Student: The target is an SCP-2 sterol transfer family protein from Larsenimonas: MKLRFVLWMLGQLLKRAWRRQPEFRDAVAEKGPLHFGIGLEDLSVARHYHLHADGVEAGEGLPISTQLELRFRDADAAVAFLKRPSPRHFREALMSHRLRVVGDVARLDTLQALLRYLRR

The starting design is a 69-residue minibinder: EEEEEEEEDGAALLRALEEGAGVDMPAFARVFVRIIKKAMRAIKEVARESMPPEVYRELFGDDEEEEED

Here is the predicted structure of the unmutated complex.
């Protein structure tokens, strides 16, 4: 699994949802803004995503302005979890420091609600 | 039914945080995993439609055998 490509695809799908779905635009305006990121601890692979009333932006890195960040220790940790996501694997990754969740955990509820639109 | 579980897990997470009880770990884990599954499923769907199977396998690996849909 090529992590850089996967994170790039996520940005493209969010932008597509913005362009295609008035209901996604409405949901972002109501529940956002949401600025989150995903990457490796050394930032060798990292992307951030900003959903706001005027659009969707994505870029490399994990800027200070992110509200919520998912940081994997290394690419192997990220790939292992993304291939087989489960509550047990999540807890194991947290306890072994292969994954950190940094920032405002409450924003996960907003993210969950907005990701419904990726498959529409 | 899936939407009800999603809403219940999200509400449980928010409720514990608002009440100062800290993070409800079971709800946190379920919400997080659900997010990852939604994102990965959507990414893989688009990728499968957009490239030859050989290219898909190079980018995502051999994960089709593990799905039972």
């Amino acid at each position: 699994m090529k992590l850089r490509f996967v994170l790039w695809m996520l940005g493209q799908l969010l932008k597509r949802a913005w362009r295609r779905q008035p209901e996604f635009r409405d949901a972002v305006a109501e529940k956002g803004p949401l600025h989150f990121g995903i990457g490796l601890e050394d930032l060798s692979v990292a992307r951030h995503y900003h959903l706001h009333a005027d659009g969707v932006e994505a870029g490399e890195g994990l800027p200070i302005s992110t509200q919520l960040e998912l940081r994997f220790r290394d690419a192997d940790a990220a790939v292992a979890f993304l291939k087989r996501p489960s509550p047990r694997h999540f807890r194991e990754a947290l306890m072994s420091h292969r994954l950190r969740v940094v920032g405002d955990v409450a924003r996960l509820d907003t993210l969950q609600a907005l990701l419904r639109y990726l498959r529409r | 039914e899936e939407e009800e579980e999603e809403e219940e897990d999200g509400a449980a997470l928010l409720r514990a945080l608002e009440e100062g009880a800290g993070v409800d770990m079971p709800a946190f884990a379920r919400v997080f995993v659900r997010i990852i599954k939604k994102a990965m499923r959507a990414i893989k769907e688009v990728a499968r439609e957009s490239m030859p199977p050989e290219v898909y396998r190079e980018l995502f690996g051999d994960d089709e055998e593990e799905e039972e849909d």

How does it sit?

Tutor: The structures and binding effects here are all computed, not measured. The binder's second helix lays F28, F32, I35, I36, M40 and I43 along a largely nonpolar target surface that includes F90, F81, L108, L115 and M9. Its first helix lies against target V105, A106, D109 and Q112, and its third meets target K2 and F5. This is our first working design.

Student: I'll name binder residues first, then their target partners. What about L17S/R34H/L59V? L17 rests on V105 and A106, R34 grazes Q112, and L59 meets K2 and F5.

Tutor: This variant is predicted to weaken binding. S17 hardly reaches V105, and binder E6 loses target Q112 and R116, while V59 keeps its partners. Losing leucine's nonpolar cover at 17 may contribute. We keep the working design unless a variant improves on it.

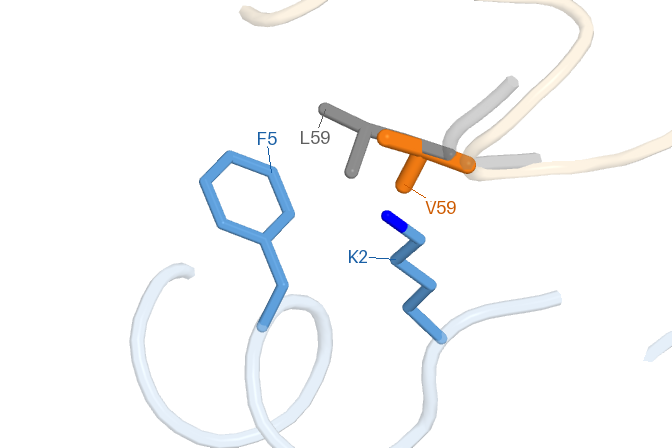
L59V beside target K2 and F5, with the old side chain gray, the new one orange and target residues blue. Here and below, any dashes link polar atoms that lie close in one sampled model; the text follows the consensus of the predictions, so the two can differ.

Student: And E7D/F32L/A47I? E7 has no steady partner, F32 nestles among L70, F81, F90 and L99, and A47 brushes M9.

Tutor: Predicted affinity decreases sharply. No reliable pose emerges, so contacts cannot tell us which replacement is responsible.

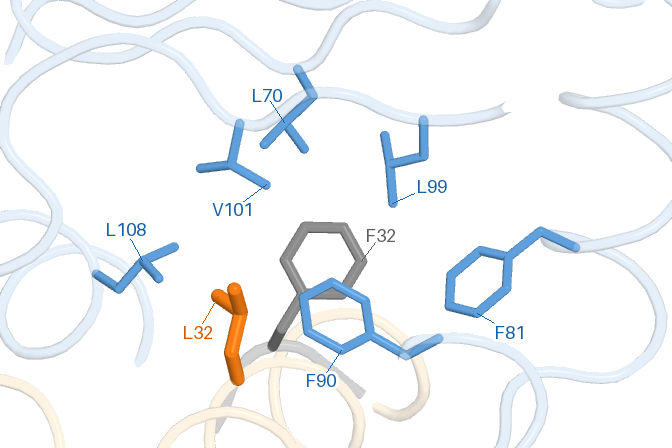
F32L overlaid on the earlier pose, among target L70, F81, F90 and L99.

Student: What does A39R/A47D/L59Y do? A39 lightly touches L10, L115 and L118, A47 grazes M9, and L59 meets K2 and F5.

Tutor: It is expected to hurt badly, and the binder cannot be placed with confidence. Putting charges where alanines faced nonpolar side chains is a plausible cause.

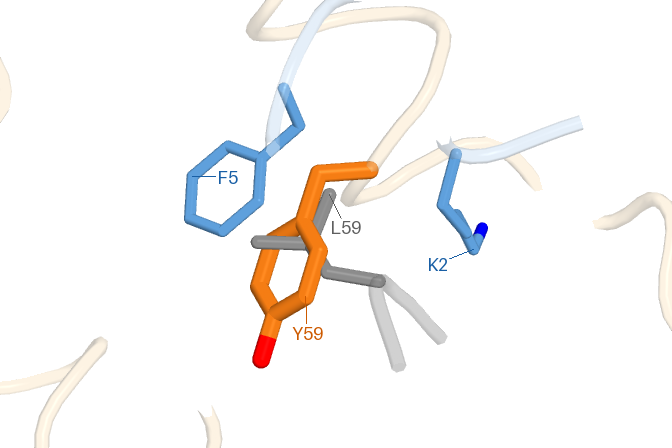
L59Y beside target K2 and F5.

Student: How about V33T/E68D? V33 lies on P85, S86 and P87, while E68 has no lasting contact.

Tutor: Predicted affinity is about unchanged. Threonine, shaped much like valine, keeps those partners and hydrogen-bonds to the S86 backbone, but binder I35 and K38 lose target L115.

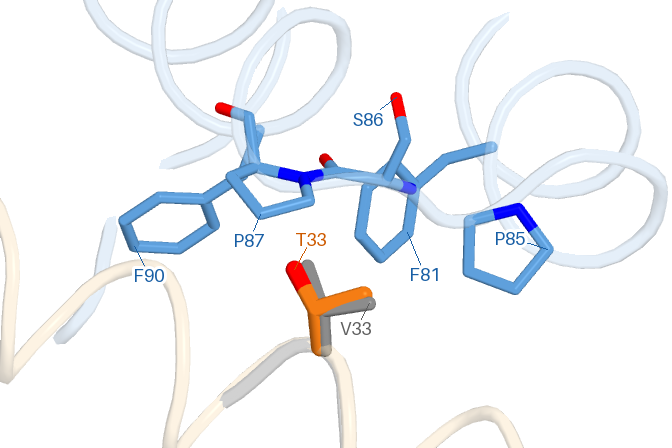
V33T beside target P85, S86 and P87.

Student: And G10S/I35V/L59V? G10 skims D109 and Q112, I35 contacts L108, L111, Q112 and L115, and L59 meets K2 and F5.

Tutor: Binding is expected to stay much the same. S10 hydrogen-bonds to D109 and Q112, the shorter V35 loses L108, and V59 keeps its partners. These effects may cancel, or each may be small.

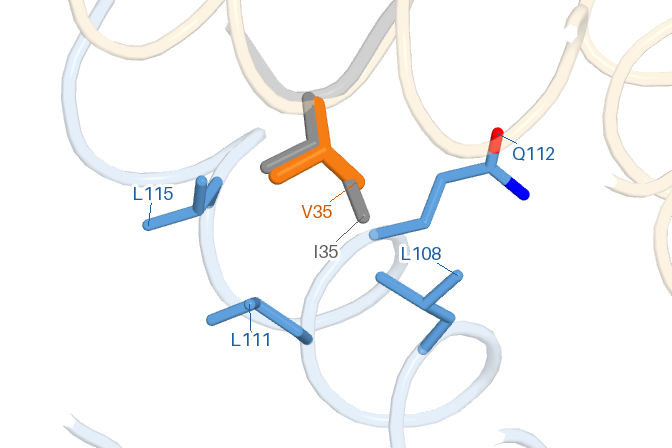
I35V among target L108, L111, Q112 and L115.

Student: What of E6S/F28L/A47S? E6 has a backbone hydrogen bond to Q112 and a salt bridge to R116. F28 touches F90, V101, V105 and L108, and A47 brushes M9.

Tutor: Predicted affinity holds steady. S6 keeps the backbone bond without the salt bridge, L28 loses only V101, and S47 stays marginal. Leucine apparently supplies enough nonpolar bulk at 28.

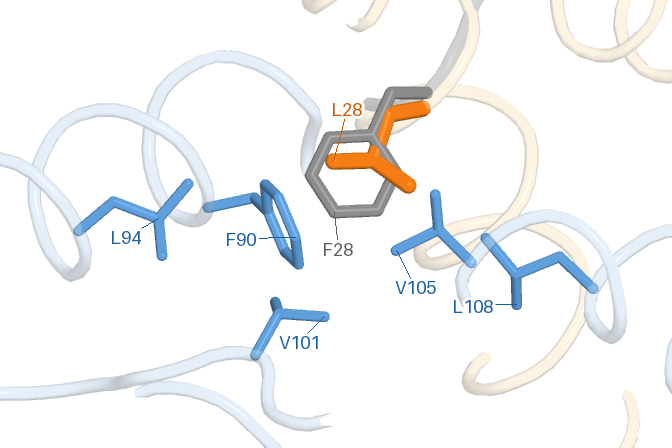
F28L among target F90, V101, V105 and L108.

Student: Consider L14M/R41N/I43L. L14 lies on A106 and D109, R41 against the like-charged R119, and I43 on target M9, L10 and L13.

Tutor: That is predicted to weaken binding greatly, leaving no trustworthy pose. Position 43 may be sensitive to side-chain shape, but the other replacements could equally matter.

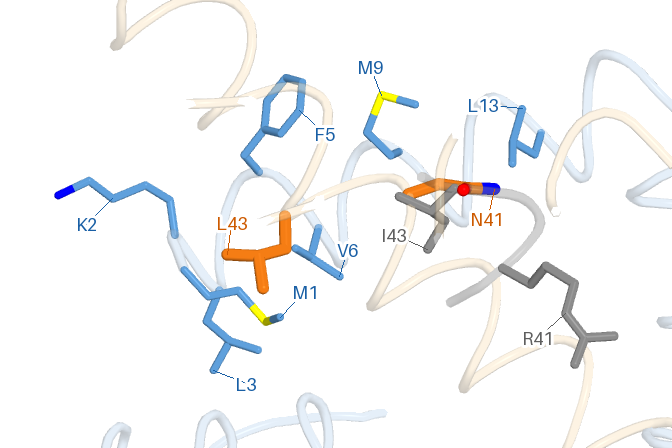
I43L and R41N overlaid on the earlier pose, with target F5, V6, M9 and L13.

Student: And K37L/I43K/E58K? K37 touches P85, I43 sits on that same patch, and E58 grazes K2.

Tutor: Predicted affinity falls steeply, with no dependable placement. Lysine at 43 would probably bury a charge among nonpolar side chains, a costly substitute for water.

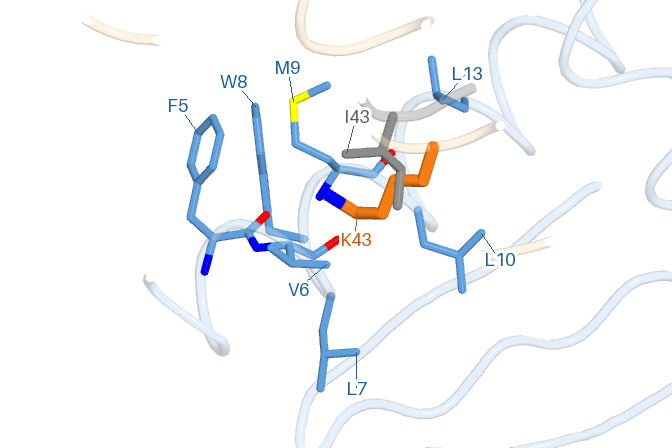
I43K overlaid on the earlier pose, near target M9, L10 and L13.

Student: What about G10S/R34N/L59V? G10 skims D109 and Q112, R34 grazes Q112, and L59 meets K2 and F5.

Tutor: It is expected neither to help nor to hurt. S10 hydrogen-bonds to D109, N34 scarcely reaches Q112, and V59 keeps its partners. Contacts elsewhere are both gained and lost.

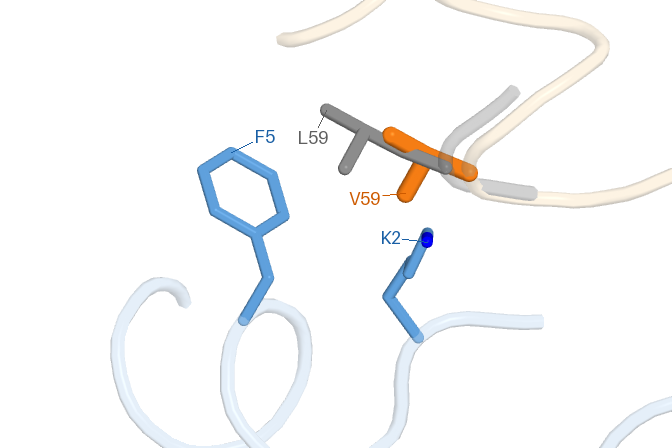
L59V with target K2 and F5.

Student: How does E7H/L14E/I43V fare? E7 has no steady partner, L14 covers A106 and D109, and I43 touches target M9, L10 and L13.

Tutor: Predicted affinity decreases. V43 keeps its partners and H7 finds none, but E14 loses contact, perhaps repelled by target D109. Binder E6 also loses its salt bridge.

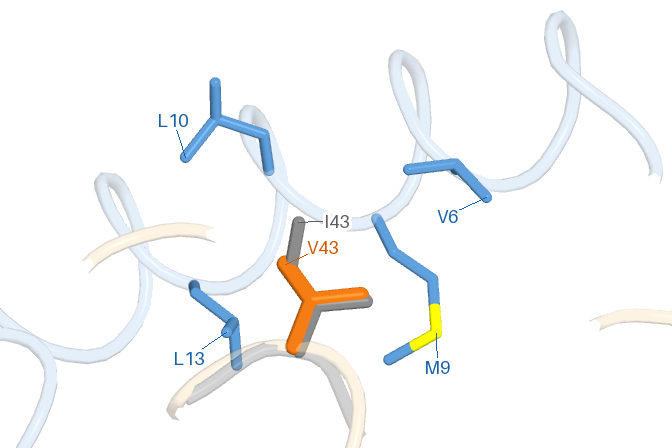
I43V beside target V6, M9, L10 and L13.

Student: And F32V/A42V? F32 sits among L70, F81, F90 and L99, and A42 touches L118.

Tutor: This is predicted to strengthen binding greatly, and it becomes the working design. V32 keeps F81 and F90, gives up L70 and L99, and gains L108. V42 adds target L13 and R119, and binder R41 no longer holds its charge close to R119. Less bulk at 32 may let the helix settle while more at 42 fills a gap, but neither replacement can be credited alone.

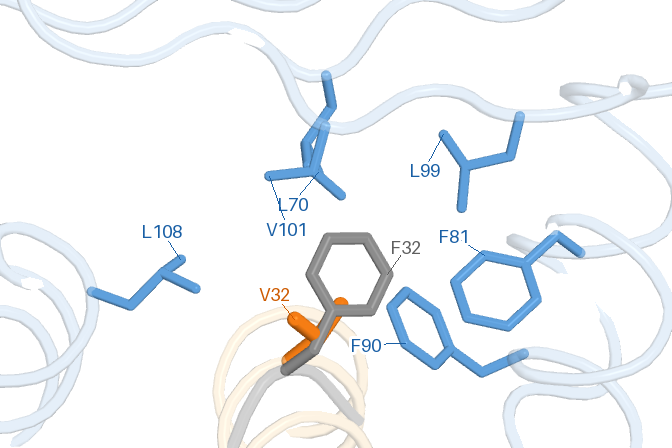
F32V amid target L70, F81, F90, L99 and L108.

Student: From there, what about R34N/E65Y/E67D? R34 grazes Q112, E65 grazes R84, and E67 has no regular partner.

Tutor: Predicted affinity increases, so all three replacements join the working design. N34 hydrogen-bonds to Q112, and binder E7 gains a salt bridge to target R116, while Y65 and D67 add no firm contact. Pairing the amides of N34 and Q112 may help. If so, context matters, since the earlier variant with R34N showed neither that bond nor a gain.

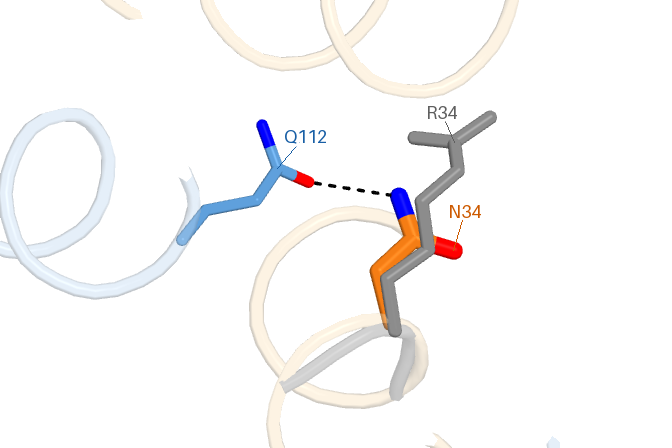
R34N beside target Q112.

Student: And E6F/V42T? E6 engages Q112 and R116, and V42 touches target L13, L118 and R119.

Tutor: The pair is expected to hurt. F6 keeps the backbone bond but loses the salt bridge, and T42 keeps its partners. Since the variant with E6S tolerated losing that bridge, likelier causes are a hydroxyl among leucines at 42 or a bulky ring at 6.

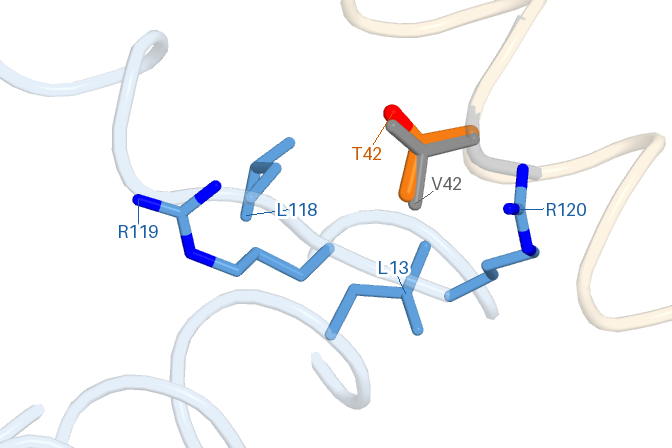
V42T among target L13, L118, R119 and R120.

Student: What about F28Y/V32A/K38L? F28 touches F90, V101, V105 and L108, and V32 touches F81, F90 and L108. K38 lies along L115, R116 and L118, hydrogen-bonding to the L118 backbone.

Tutor: Predicted affinity drops a long way, and no convincing pose remains. Alanine may be too small, tyrosine may bury a hydroxyl, and leucine's side chain cannot make lysine's hydrogen bond.

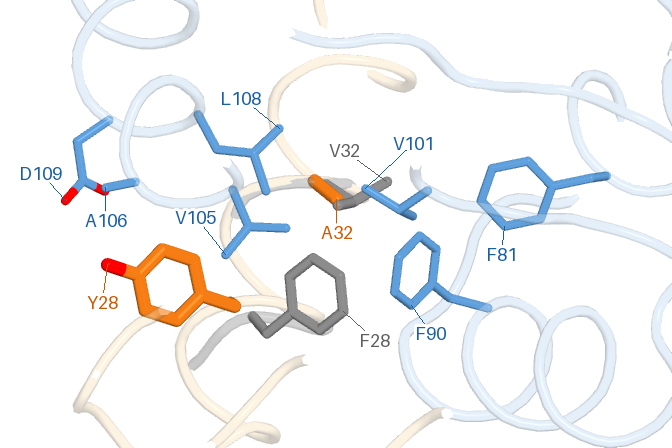
F28Y and V32A near target F81, F90, V105 and L108.

Student: And V33T/I35V? V33 lies on P85, S86 and P87, and I35 on L108, L111, Q112 and L115.

Tutor: No real change in binding is predicted, so neither is kept. Again T33 bonds to the S86 backbone and V35 loses L108. Both positions seem to accept a similar branched side chain.

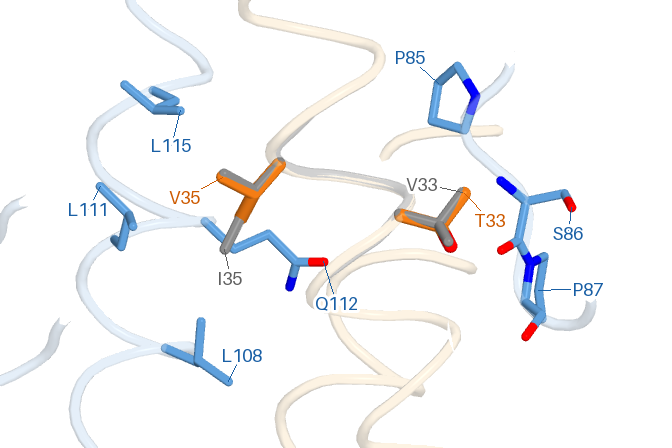
V33T and I35V with target P85, S86, P87, L108 and L115.

Student: What of I35E/K37P? I35 has those same partners, and K37 touches P85.

Tutor: It is expected to hurt severely, and the pose becomes uncertain. Glutamate would bring a charge among leucines, while proline may disrupt the main binding helix.

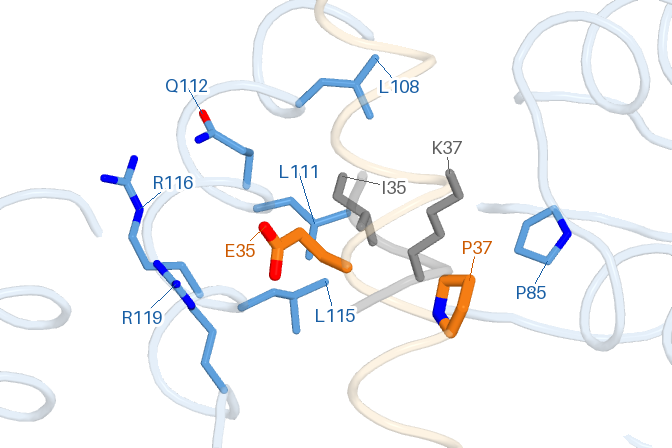
I35E and K37P with target P85, L108, L111 and L115.

Student: How about A11F/I36R? A11 brushes D109, and I36 rests on F81, L82 and P85.

Tutor: A large decrease in affinity is predicted, without a reliable pose. Arginine probably suits that nonpolar patch poorly, though the added bulk at 11 could also interfere.

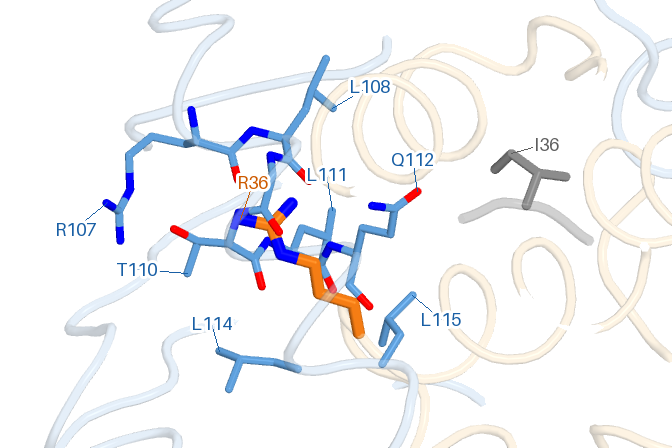
I36R overlaid on the earlier pose, with target L108, L111, Q112 and L115.

Student: And R30M/A47I/D69S? The old residues only graze P87, M9 and S86, respectively.

Tutor: This is predicted to weaken binding markedly. I47 presses against F5 and M9, M30 stays peripheral, and S69 loses contact. Binder E3 and E7 lose interactions with target R116, and E6 loses its bond to Q112. Both variants containing A47I fare very poorly, so bulk there may shift the helix, though neither isolates it.

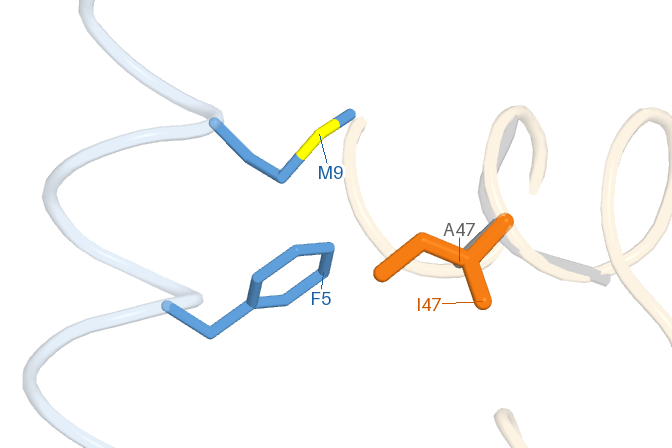
A47I beside target F5 and M9.

Student: What about K37I/K38I/L59M? K37 touches P85, K38 engages L115, R116 and L118, and L59 meets K2 and F5.

Tutor: Predicted affinity decreases greatly. I37 and M59 keep their partners, while I38 touches L115 and R119 but lacks the bond to the L118 backbone. The binder's first helix again loses interactions with Q112 and R116. As with K38L, the missing lysine may be an anchor.

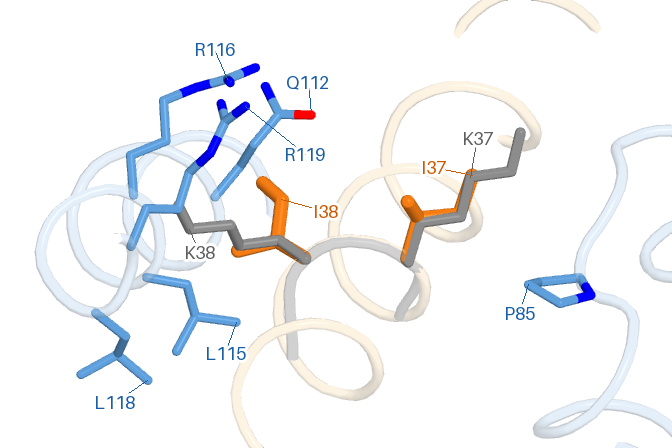
K38I and K37I with target P85, L115, R116, L118 and R119.

Student: Which design comes out best overall?

Tutor: The one carrying F32V/R34N/A42V/E65Y/E67D. Its interface is modelled with confidence, and it is predicted to bind far more strongly than the start: EEEEEEEEDGAALLRALEEGAGVDMPAFARVVVNIIKKAMRVIKEVARESMPPEVYRELFGDDEYEDED

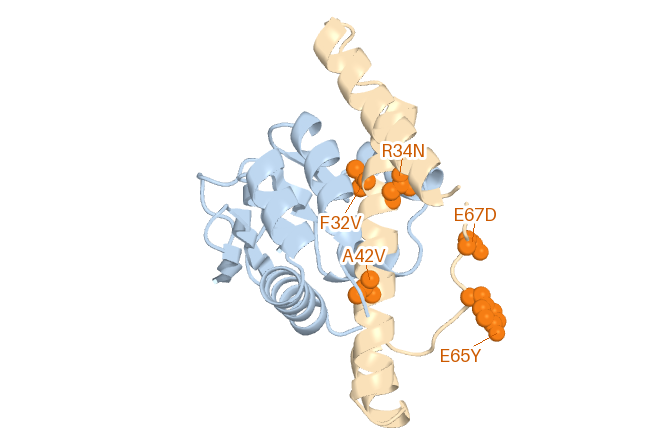
The final complex, with the target pale blue, the binder pale orange and side chains that differ from the start as orange spheres.

Student: So what does this target want from a binder?

Tutor: The predictions favor a helix with a carefully sized nonpolar face: binder F28, I35, I36, M40 and I43, with valines at 32 and 42, which together bring the largest gain. Leucine at 28, threonine at 33 and valine at 35 appear tolerated. Binder L14 and L17 add cover around target A106, and leucine or valine at 59 meets target K2 and F5.

Around that core, they favor binder K38 bonding to the target's L118 backbone, N34 pairing with target Q112, and glutamates near target R116 and R120. An extra hydrogen bond does not guarantee a predicted gain.

They argue against charges at binder 35, 36, 39 and 43, bulk at 47, alanine at 32, polar replacements at 14, 17 and 42, losing K38, and proline within the main helix. Because every variant combines replacements, each of these preferences remains an inference.